Fitting a minibinder to a bacterial DUF2835 protein

How do we cover a surface where greasy side chains lie among arginines, polar groups and exposed loop backbone? That is the problem posed by our site on a bacterial DUF2835 domain-containing protein, and we approach it with an 83-residue helical minibinder. All structures and outcomes here come from computation, not experiment.

The target, possibly one domain of the full protein: MEMRQIIVDIYISADEYLNVYRGSAKSVSAVSRDGLRVQFPASILQRFVTREGIRGSFVITFDDANKFQSIEQLA

The starting binder: SDEEKDRELVEAMEAFAAVIEAGDNTAEGLDRFSEAQNRVVRAFARRPGSGEVLRRFLREHPSLTEQVRLLLLYARRFAKAQQ

Co-folded model of the target and the binder:
Amino acid sequence: MEMRQIIVDIYISADEYLNVYRGSAKSVSAVSRDGLRVQFPASILQRFVTREGIRGSFVITFDDANKFQSIEQLA
Amino acid sequence: SDEEKDRELVEAMEAFAAVIEAGDNTAEGLDRFSEAQNRVVRAFARRPGSGEVLRRFLREHPSLTEQVRLLLLYARRFAKAQQ
């Protein structure tokens, strides 16, 4: 089993997060620091929300089938 | 009864606290987070007069205060946006 990690920088304002909250299955698109365009379910960001929305750097781990495995906030 | 609804809210909040404290950011952990969050929202909807129960819980779990307040903040904003 081979795991793959990317780093993405996320900025979602509180108003934008309200739209994510409404459609809990809504996807987020981001560009990794390696220039890779990725799309993942917005729900994986729920635990990182603050009063200002979501902002930070995240390490996202995928398996060899590109299935989401885990996420961790780097900064 | 109101007592049963208050007990259900406390249990939902305790489950949510445990999920937050676990910090499990795997797919399974994030699913548990979402389920626990929804349980709190449903229990609170059934007993909206439980403000004192919430305040008591948050005094005992000060490190979780922001996550609970954010949950209720966004849940209320979502309800208004649907009107």

At the outset, the binder's helix 2 lies against target Ile44, Gln46, Arg47 and Phe68. Helix 4 meets the target's Val49 to Arg51 loop, along with its Tyr17, Leu18, Tyr21 and Arg22. Each step mutates the current lead, the best design so far, and is judged against it.

Step 1. We begin with serine in place of Thr26 and proline in place of Leu30, and predicted affinity decreases. The binder's loop residue Thr26 only grazes the target, whereas Leu30, in helix 2, rests against target Ile44, Arg47 and Phe68. The variant cannot be placed reliably. Proline may disturb both helix and packing, but the mutations are not tested apart. We keep the starting design.

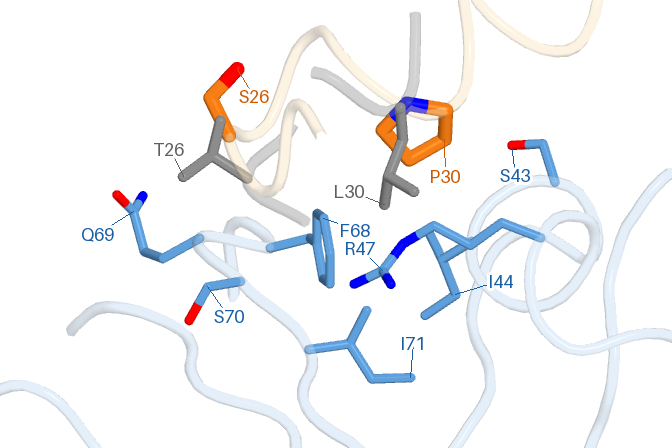
Proline in place of Leu30 and serine in place of Thr26, with old side chains gray, new ones orange and target residues, including Ile44, Arg47 and Phe68, blue. Dashes in these pictures mark polar contacts in a single prediction; only those that persist from model to model count as bonds in the text.

Step 2. With tyrosine in place of Phe33, in helix 2, predicted affinity is essentially unchanged. Either ring lies against target Gln46 and Arg47, and the added hydroxyl finds no evident partner. The current lead stays.

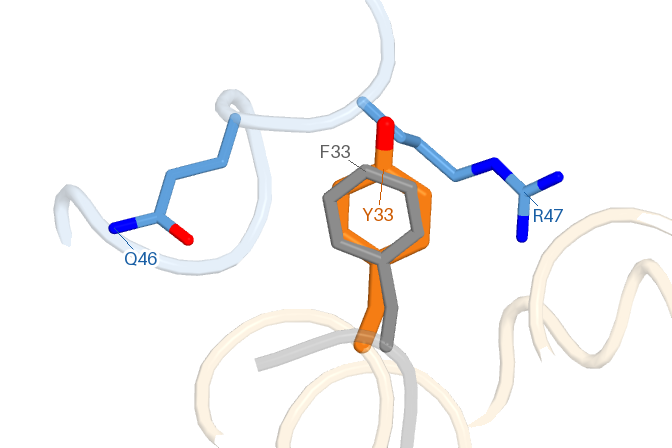
Tyrosine in place of Phe33, beside target Gln46 and Arg47.

Step 3. Asparagine in place of Leu30, with leucine in place of Gln67, gives a predicted loss. Gln67, in helix 4, only brushes target Arg47. We have no trustworthy model of the new complex, but a polar amide probably suits target Ile44 and Phe68 less well than leucine does. Neither mutation is kept.

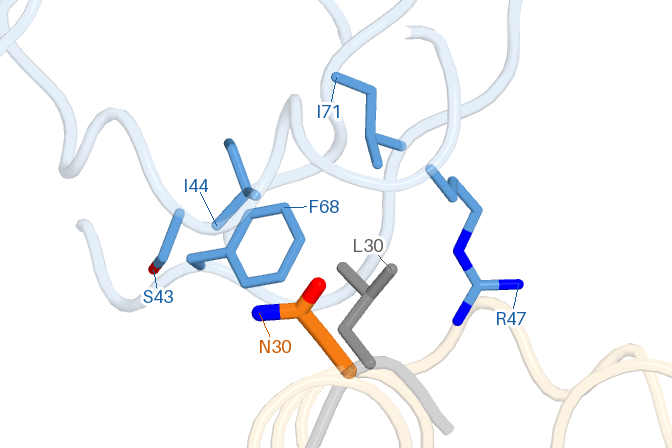
Asparagine in place of Leu30, near target Ile44, Arg47 and Phe68.

Step 4. Next come glutamine in place of Asn25 and tyrosine in place of Arg69, a pair that underperforms in silico. From its loop, Asn25 hydrogen-bonds to target Arg47 and the backbone of target Ile71, while Arg69, in helix 4, hardly reaches target Arg51. A longer amide might misalign those bonds, though the variant's placement is too uncertain to tell. We stay with the starting design.

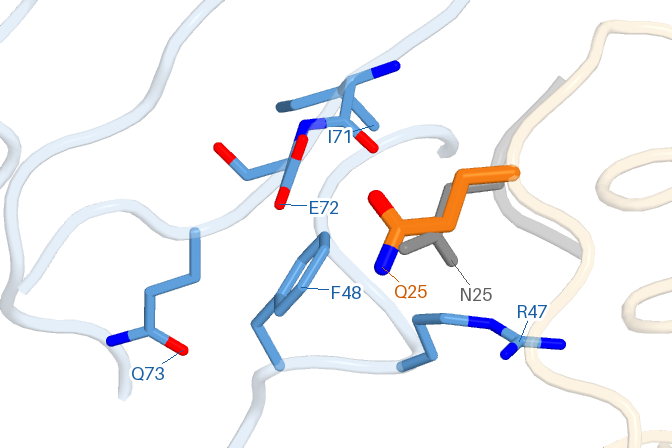
Glutamine in place of Asn25, overlaid on the earlier design's pose, near target Arg47, Ile71 and Glu72.

Step 5. Leucine in place of Phe33 and aspartate in place of Arg69 bring a large predicted gain. Leu33 keeps the contact with target Arg47 but leaves Gln46. Along helix 2, binder Asp31 and Ser34 now engage target Ser43, and binder Gln37 hydrogen-bonds to target Gln46, although the binder's Val19 and Asn25 lose hydrogen bonds. The smaller side chain may let the helix settle differently, and aspartate may relieve repulsion near target Arg51. We cannot divide the credit, and both enter the current lead.

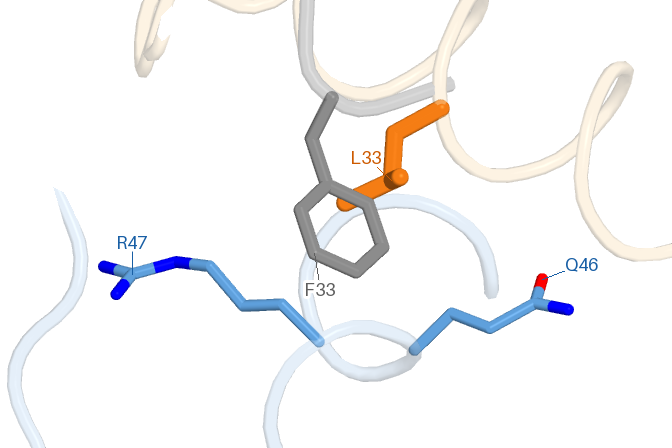
Leucine in place of Phe33, beside target Gln46 and Arg47.

Step 6. With tyrosine in place of Leu73, in helix 4, predicted affinity increases. Leucine simply leans on target Arg51, whereas tyrosine also hydrogen-bonds to that residue's backbone. Nearby, binder Arg77 trades its own bond to that backbone for a salt bridge with target Asp15. A side chain offering both packing and a polar tip seems to suit this loop, and we carry Tyr73 forward.

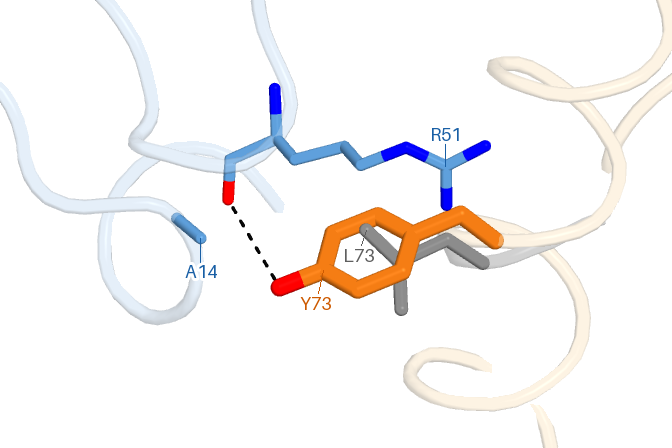
Tyrosine in place of Leu73, with target Ala14 and Arg51.

Step 7. One residue along, we put phenylalanine in place of Tyr74, and the modelled interaction gets much weaker. The ring still touches target Ala14, Tyr17, Tyr21, Val49 and Thr50, but the hydrogen bonds to the backbone of target Thr50 and Gly53 disappear. Because only a hydroxyl is removed, we can reasonably infer that those bonds matter: covering polar backbone without giving it a partner is generally costly. Tyr74 stays.

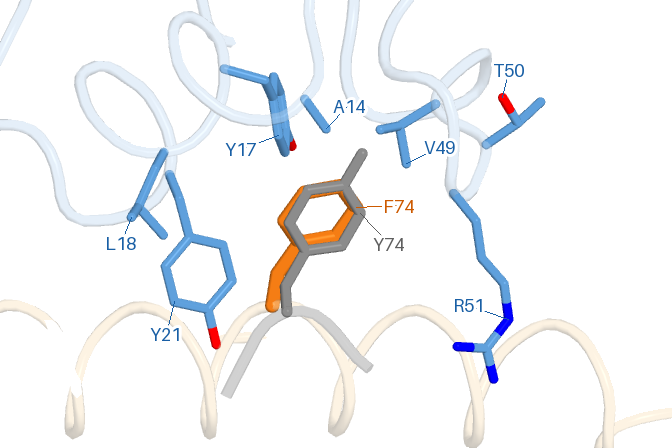
Phenylalanine in place of Tyr74, among target Ala14, Tyr17, Val49 and Thr50.

Step 8. Methionine in place of Gln37, with leucine in place of Tyr73, is predicted to diminish binding sharply. In helix 2, methionine meets target Gln46 much as glutamine does. Leu73, however, gives up both the packing and the backbone bond at target Arg51. Undoing step 6 probably explains part of the loss, though methionine may contribute. We discard both.

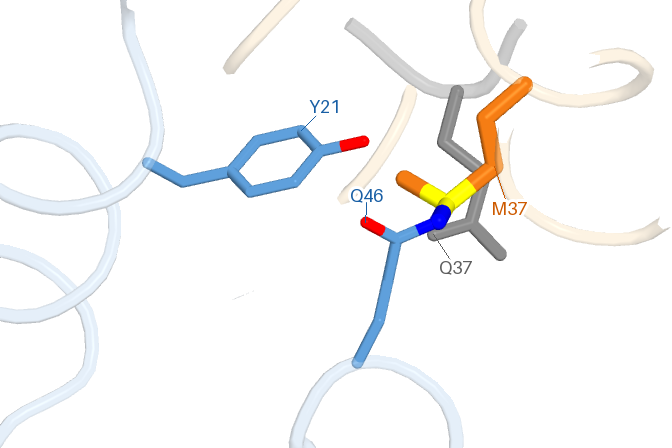
Methionine in place of Gln37, near target Tyr21 and Gln46.

Step 9. A variant with alanine in place of Val19 and phenylalanine in place of Gln37 outperforms the current lead in silico. Position 19, in helix 1, has no lasting target contact in either form. Phe37 retains target Gln46 and also reaches target Tyr17, while binder Asn38 gains a hydrogen bond to target Arg22 and contacts with target Tyr21 are lost. Aromatic packing is a plausible cause, though it is not isolated. Both mutations go forward.

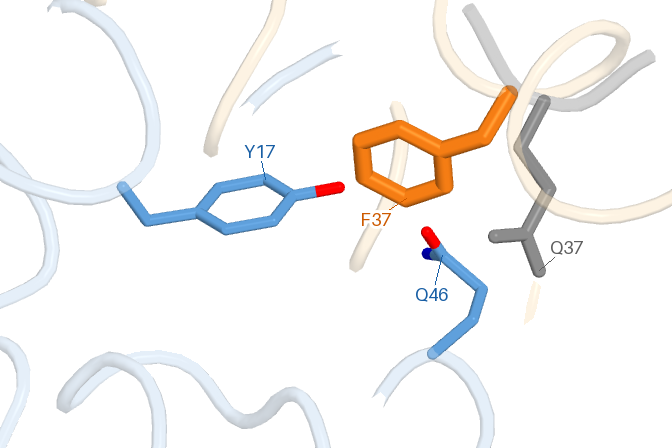
Phenylalanine in place of Gln37, with target Tyr17 and Gln46.

Step 10. Further along helix 2, glutamine in place of Val41 and tyrosine in place of Arg42 produce a large predicted loss. Position 41 switches from target Arg22 to Tyr21, bonding to its backbone. Tyr42 removes a positive charge near target Arg22 but makes no stable contact, and binder Ser34 loses its hold on target Ser43 and Gln46. Those losses may outweigh the attractive local chemistry. The current lead stands.

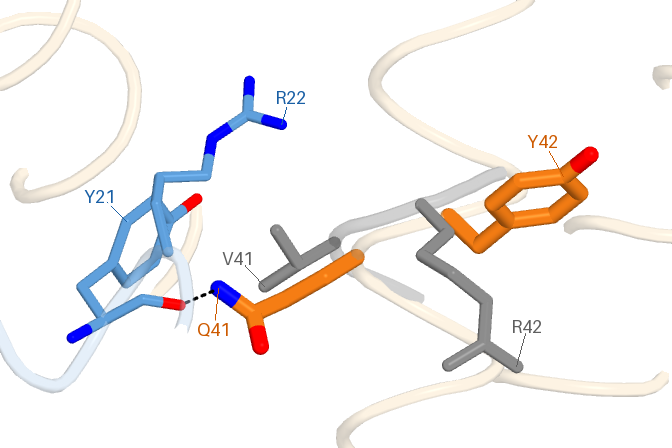
Glutamine in place of Val41 and tyrosine in place of Arg42, near target Tyr21 and Arg22, with the old binder overlaid on the new pose.

Step 11. With glutamine in place of Ile20 and valine in place of Leu30, predicted affinity decreases steeply. Position 20, in helix 1, has no consistent target contact either way. Val30 still meets target Ile44 and Phe68 but no longer Arg47. Valine is shorter and less comfortable in a helix, which may explain the result, although Gln20 could also affect the binder's fold. We keep neither.

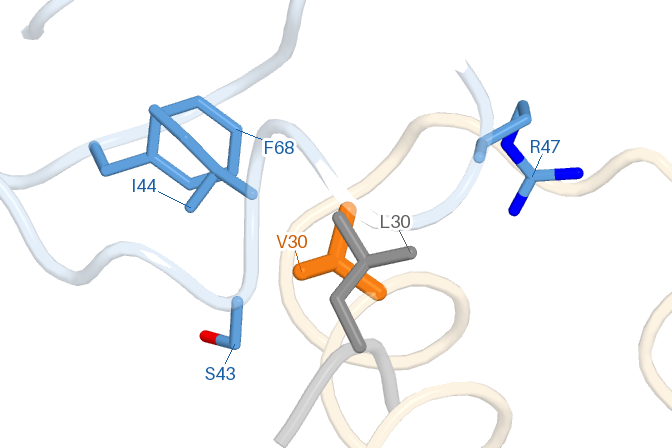
Valine in place of Leu30, near target Ile44, Arg47 and Phe68.

Step 12. Now we combine phenylalanine in place of Tyr74 with alanine in place of Arg77, and the modelled interaction gets weaker. No dependable arrangement emerges for this helix 4 variant. Chemically, it lacks the hydroxyl that bonds to the target's loop backbone and the charge that pairs with target Asp15. Arginine's own contribution remains unresolved, and both mutations are dropped.

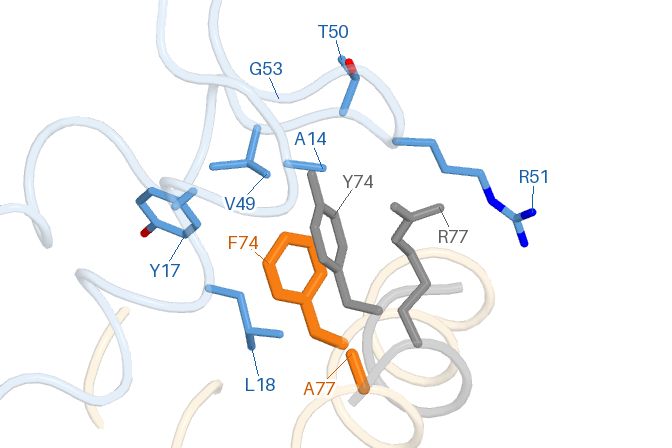
Phenylalanine in place of Tyr74 and alanine in place of Arg77, with target Ala14, Leu18, Thr50 and Gly53.

Step 13. Glutamate in place of Leu33 and glutamine in place of Phe37 leave predicted affinity about level. Position 33 moves from target Gln46 to a salt bridge with target Arg47, while position 37 loses target Tyr17. A favorable charge pair may be offsetting lost aromatic packing, or both effects may be small. We retain the current lead.

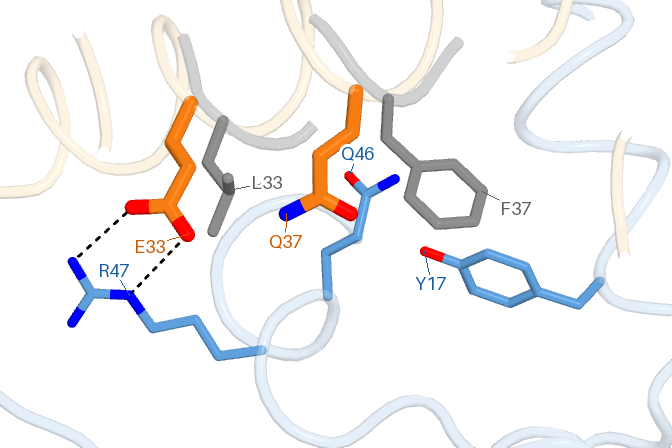
Glutamine in place of Phe37 and glutamate in place of Leu33, beside target Tyr17, Gln46 and Arg47.

Step 14. Valine in place of Leu30, together with phenylalanine in place of Tyr74, underperforms by a wide margin in silico. Val30 exchanges target Arg47 for Ser43, Phe74 lacks the backbone bonds to target Thr50 and Gly53, and the binder shifts on the surface. New contacts from binder Ala19 and Asn25 apparently cannot compensate. This agrees with steps 7 and 11, and we set the pair aside.

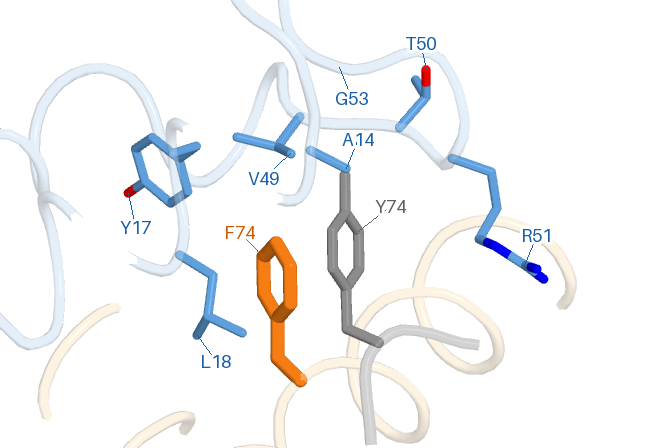
Phenylalanine in place of Tyr74, among target Tyr17, Val49, Thr50 and Gly53.

Step 15. Histidine in place of Ser34 and glutamine in place of Leu70 are predicted to diminish binding greatly. His34 preserves serine's contacts with target Ser43 and Gln46, hydrogen bond included. In helix 4, Leu70 sits against target Val49, Thr50 and Arg51, which Gln70 merely skims. Lost hydrophobic packing is the likelier cause, though histidine's bulk could matter too. The current lead is unchanged.

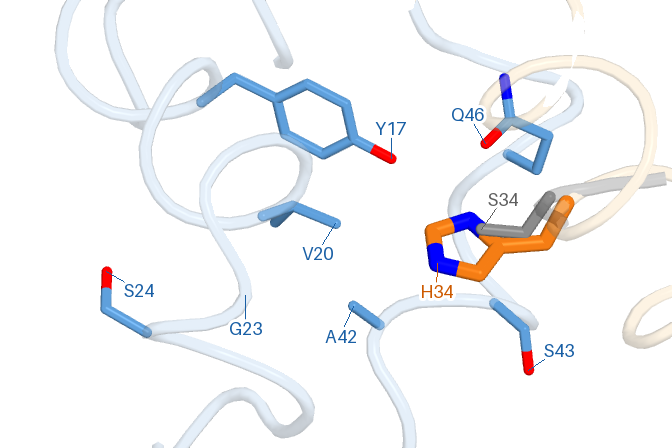
Histidine in place of Ser34, near target Tyr17, Ser43 and Gln46.

Step 16. With arginine in place of Glu35 and tyrosine in place of Phe78, the modelled interaction holds steady. Arg35, in helix 2, gains a hydrogen bond to target Ser24, which glutamate scarcely reaches. In helix 4, either ring covers target Leu18 and Arg22. Meanwhile, binder Asn38 and Val41 lose contacts with target Arg22, perhaps cancelling any benefit. Neither mutation is adopted.

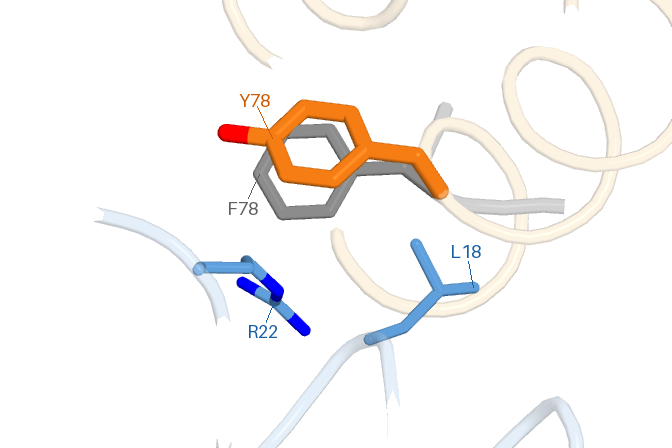
Tyrosine in place of Phe78, beside target Leu18 and Arg22.

Step 17. Threonine in place of Glu35 and leucine in place of Phe37 give a large predicted loss. Thr35 surrenders only glancing contacts with target Gly23 and Ser24. Leu37 keeps target Gln46 but misses Tyr17, and binder Asn25 and Leu30 stop packing against target Arg47. Losing the ring may cost more here than in step 13, where a new salt bridge accompanies it, but threonine may share the responsibility. We keep neither.

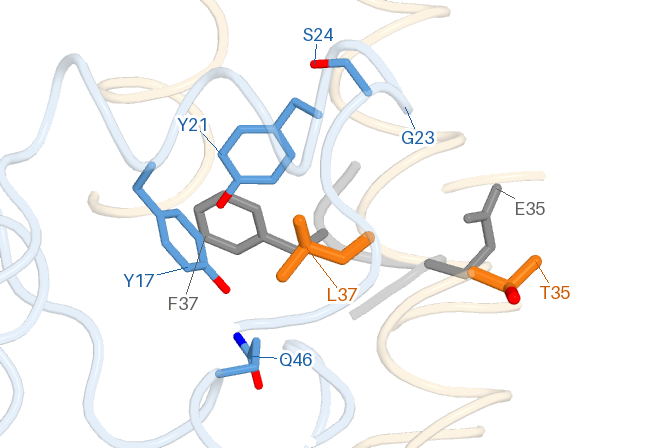
Leucine in place of Phe37 and threonine in place of Glu35, near target Tyr17, Gly23, Ser24 and Gln46.

The best design overall is therefore the one from step 9, carrying Ala19, Leu33, Phe37, Asp69 and Tyr73. Its interface is confidently modelled, and its predicted affinity is far above that of the starting binder.

Its sequence: SDEEKDRELVEAMEAFAAAIEAGDNTAEGLDRLSEAFNRVVRAFARRPGSGEVLRRFLREHPSLTEQVDLLLYYARRFAKAQQ

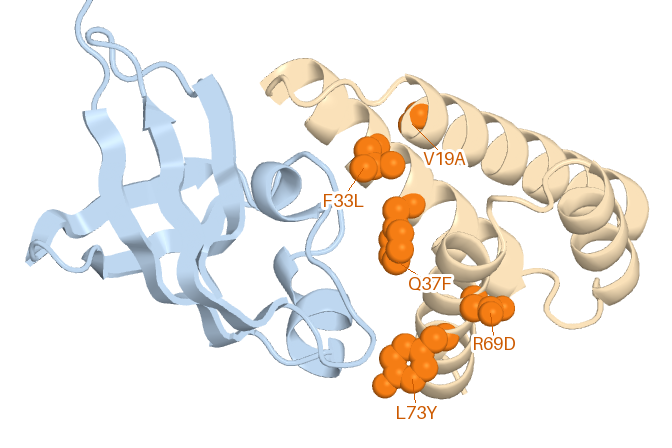
The final complex, with the target pale blue, the binder pale orange and side chains that differ from the start as orange spheres.

So what does this target want? On binder helix 4, the predictions favor tyrosines that both pack and hydrogen-bond to the target's loop backbone: Tyr74 for target Thr50 and Gly53, and Tyr73 for target Arg51. Single mutations support both. Beside them, the favored design has hydrophobic Leu70 against the same loop and positive Arg77 opposite target Asp15.

On helix 2, the evidence comes mostly from paired mutations and is less direct. The predictions favor leucine at 30 against target Ile44, Arg47 and Phe68, and an aromatic ring at 37 against target Tyr17, although glutamine there does about as well alongside glutamate at 33. They also favor leucine at 33 combined with aspartate at 69, and the resulting design uses small polar Asp31 and Ser34 to meet target Ser43 and Gln46.

The predictions argue against removing the hydroxyl of binder Tyr74 and, more tentatively, against proline, asparagine or valine at 30 and glutamine at 70. They also caution us against judging a mutation by a new hydrogen bond or a removed repulsion alone, because contacts elsewhere can be lost at the same time.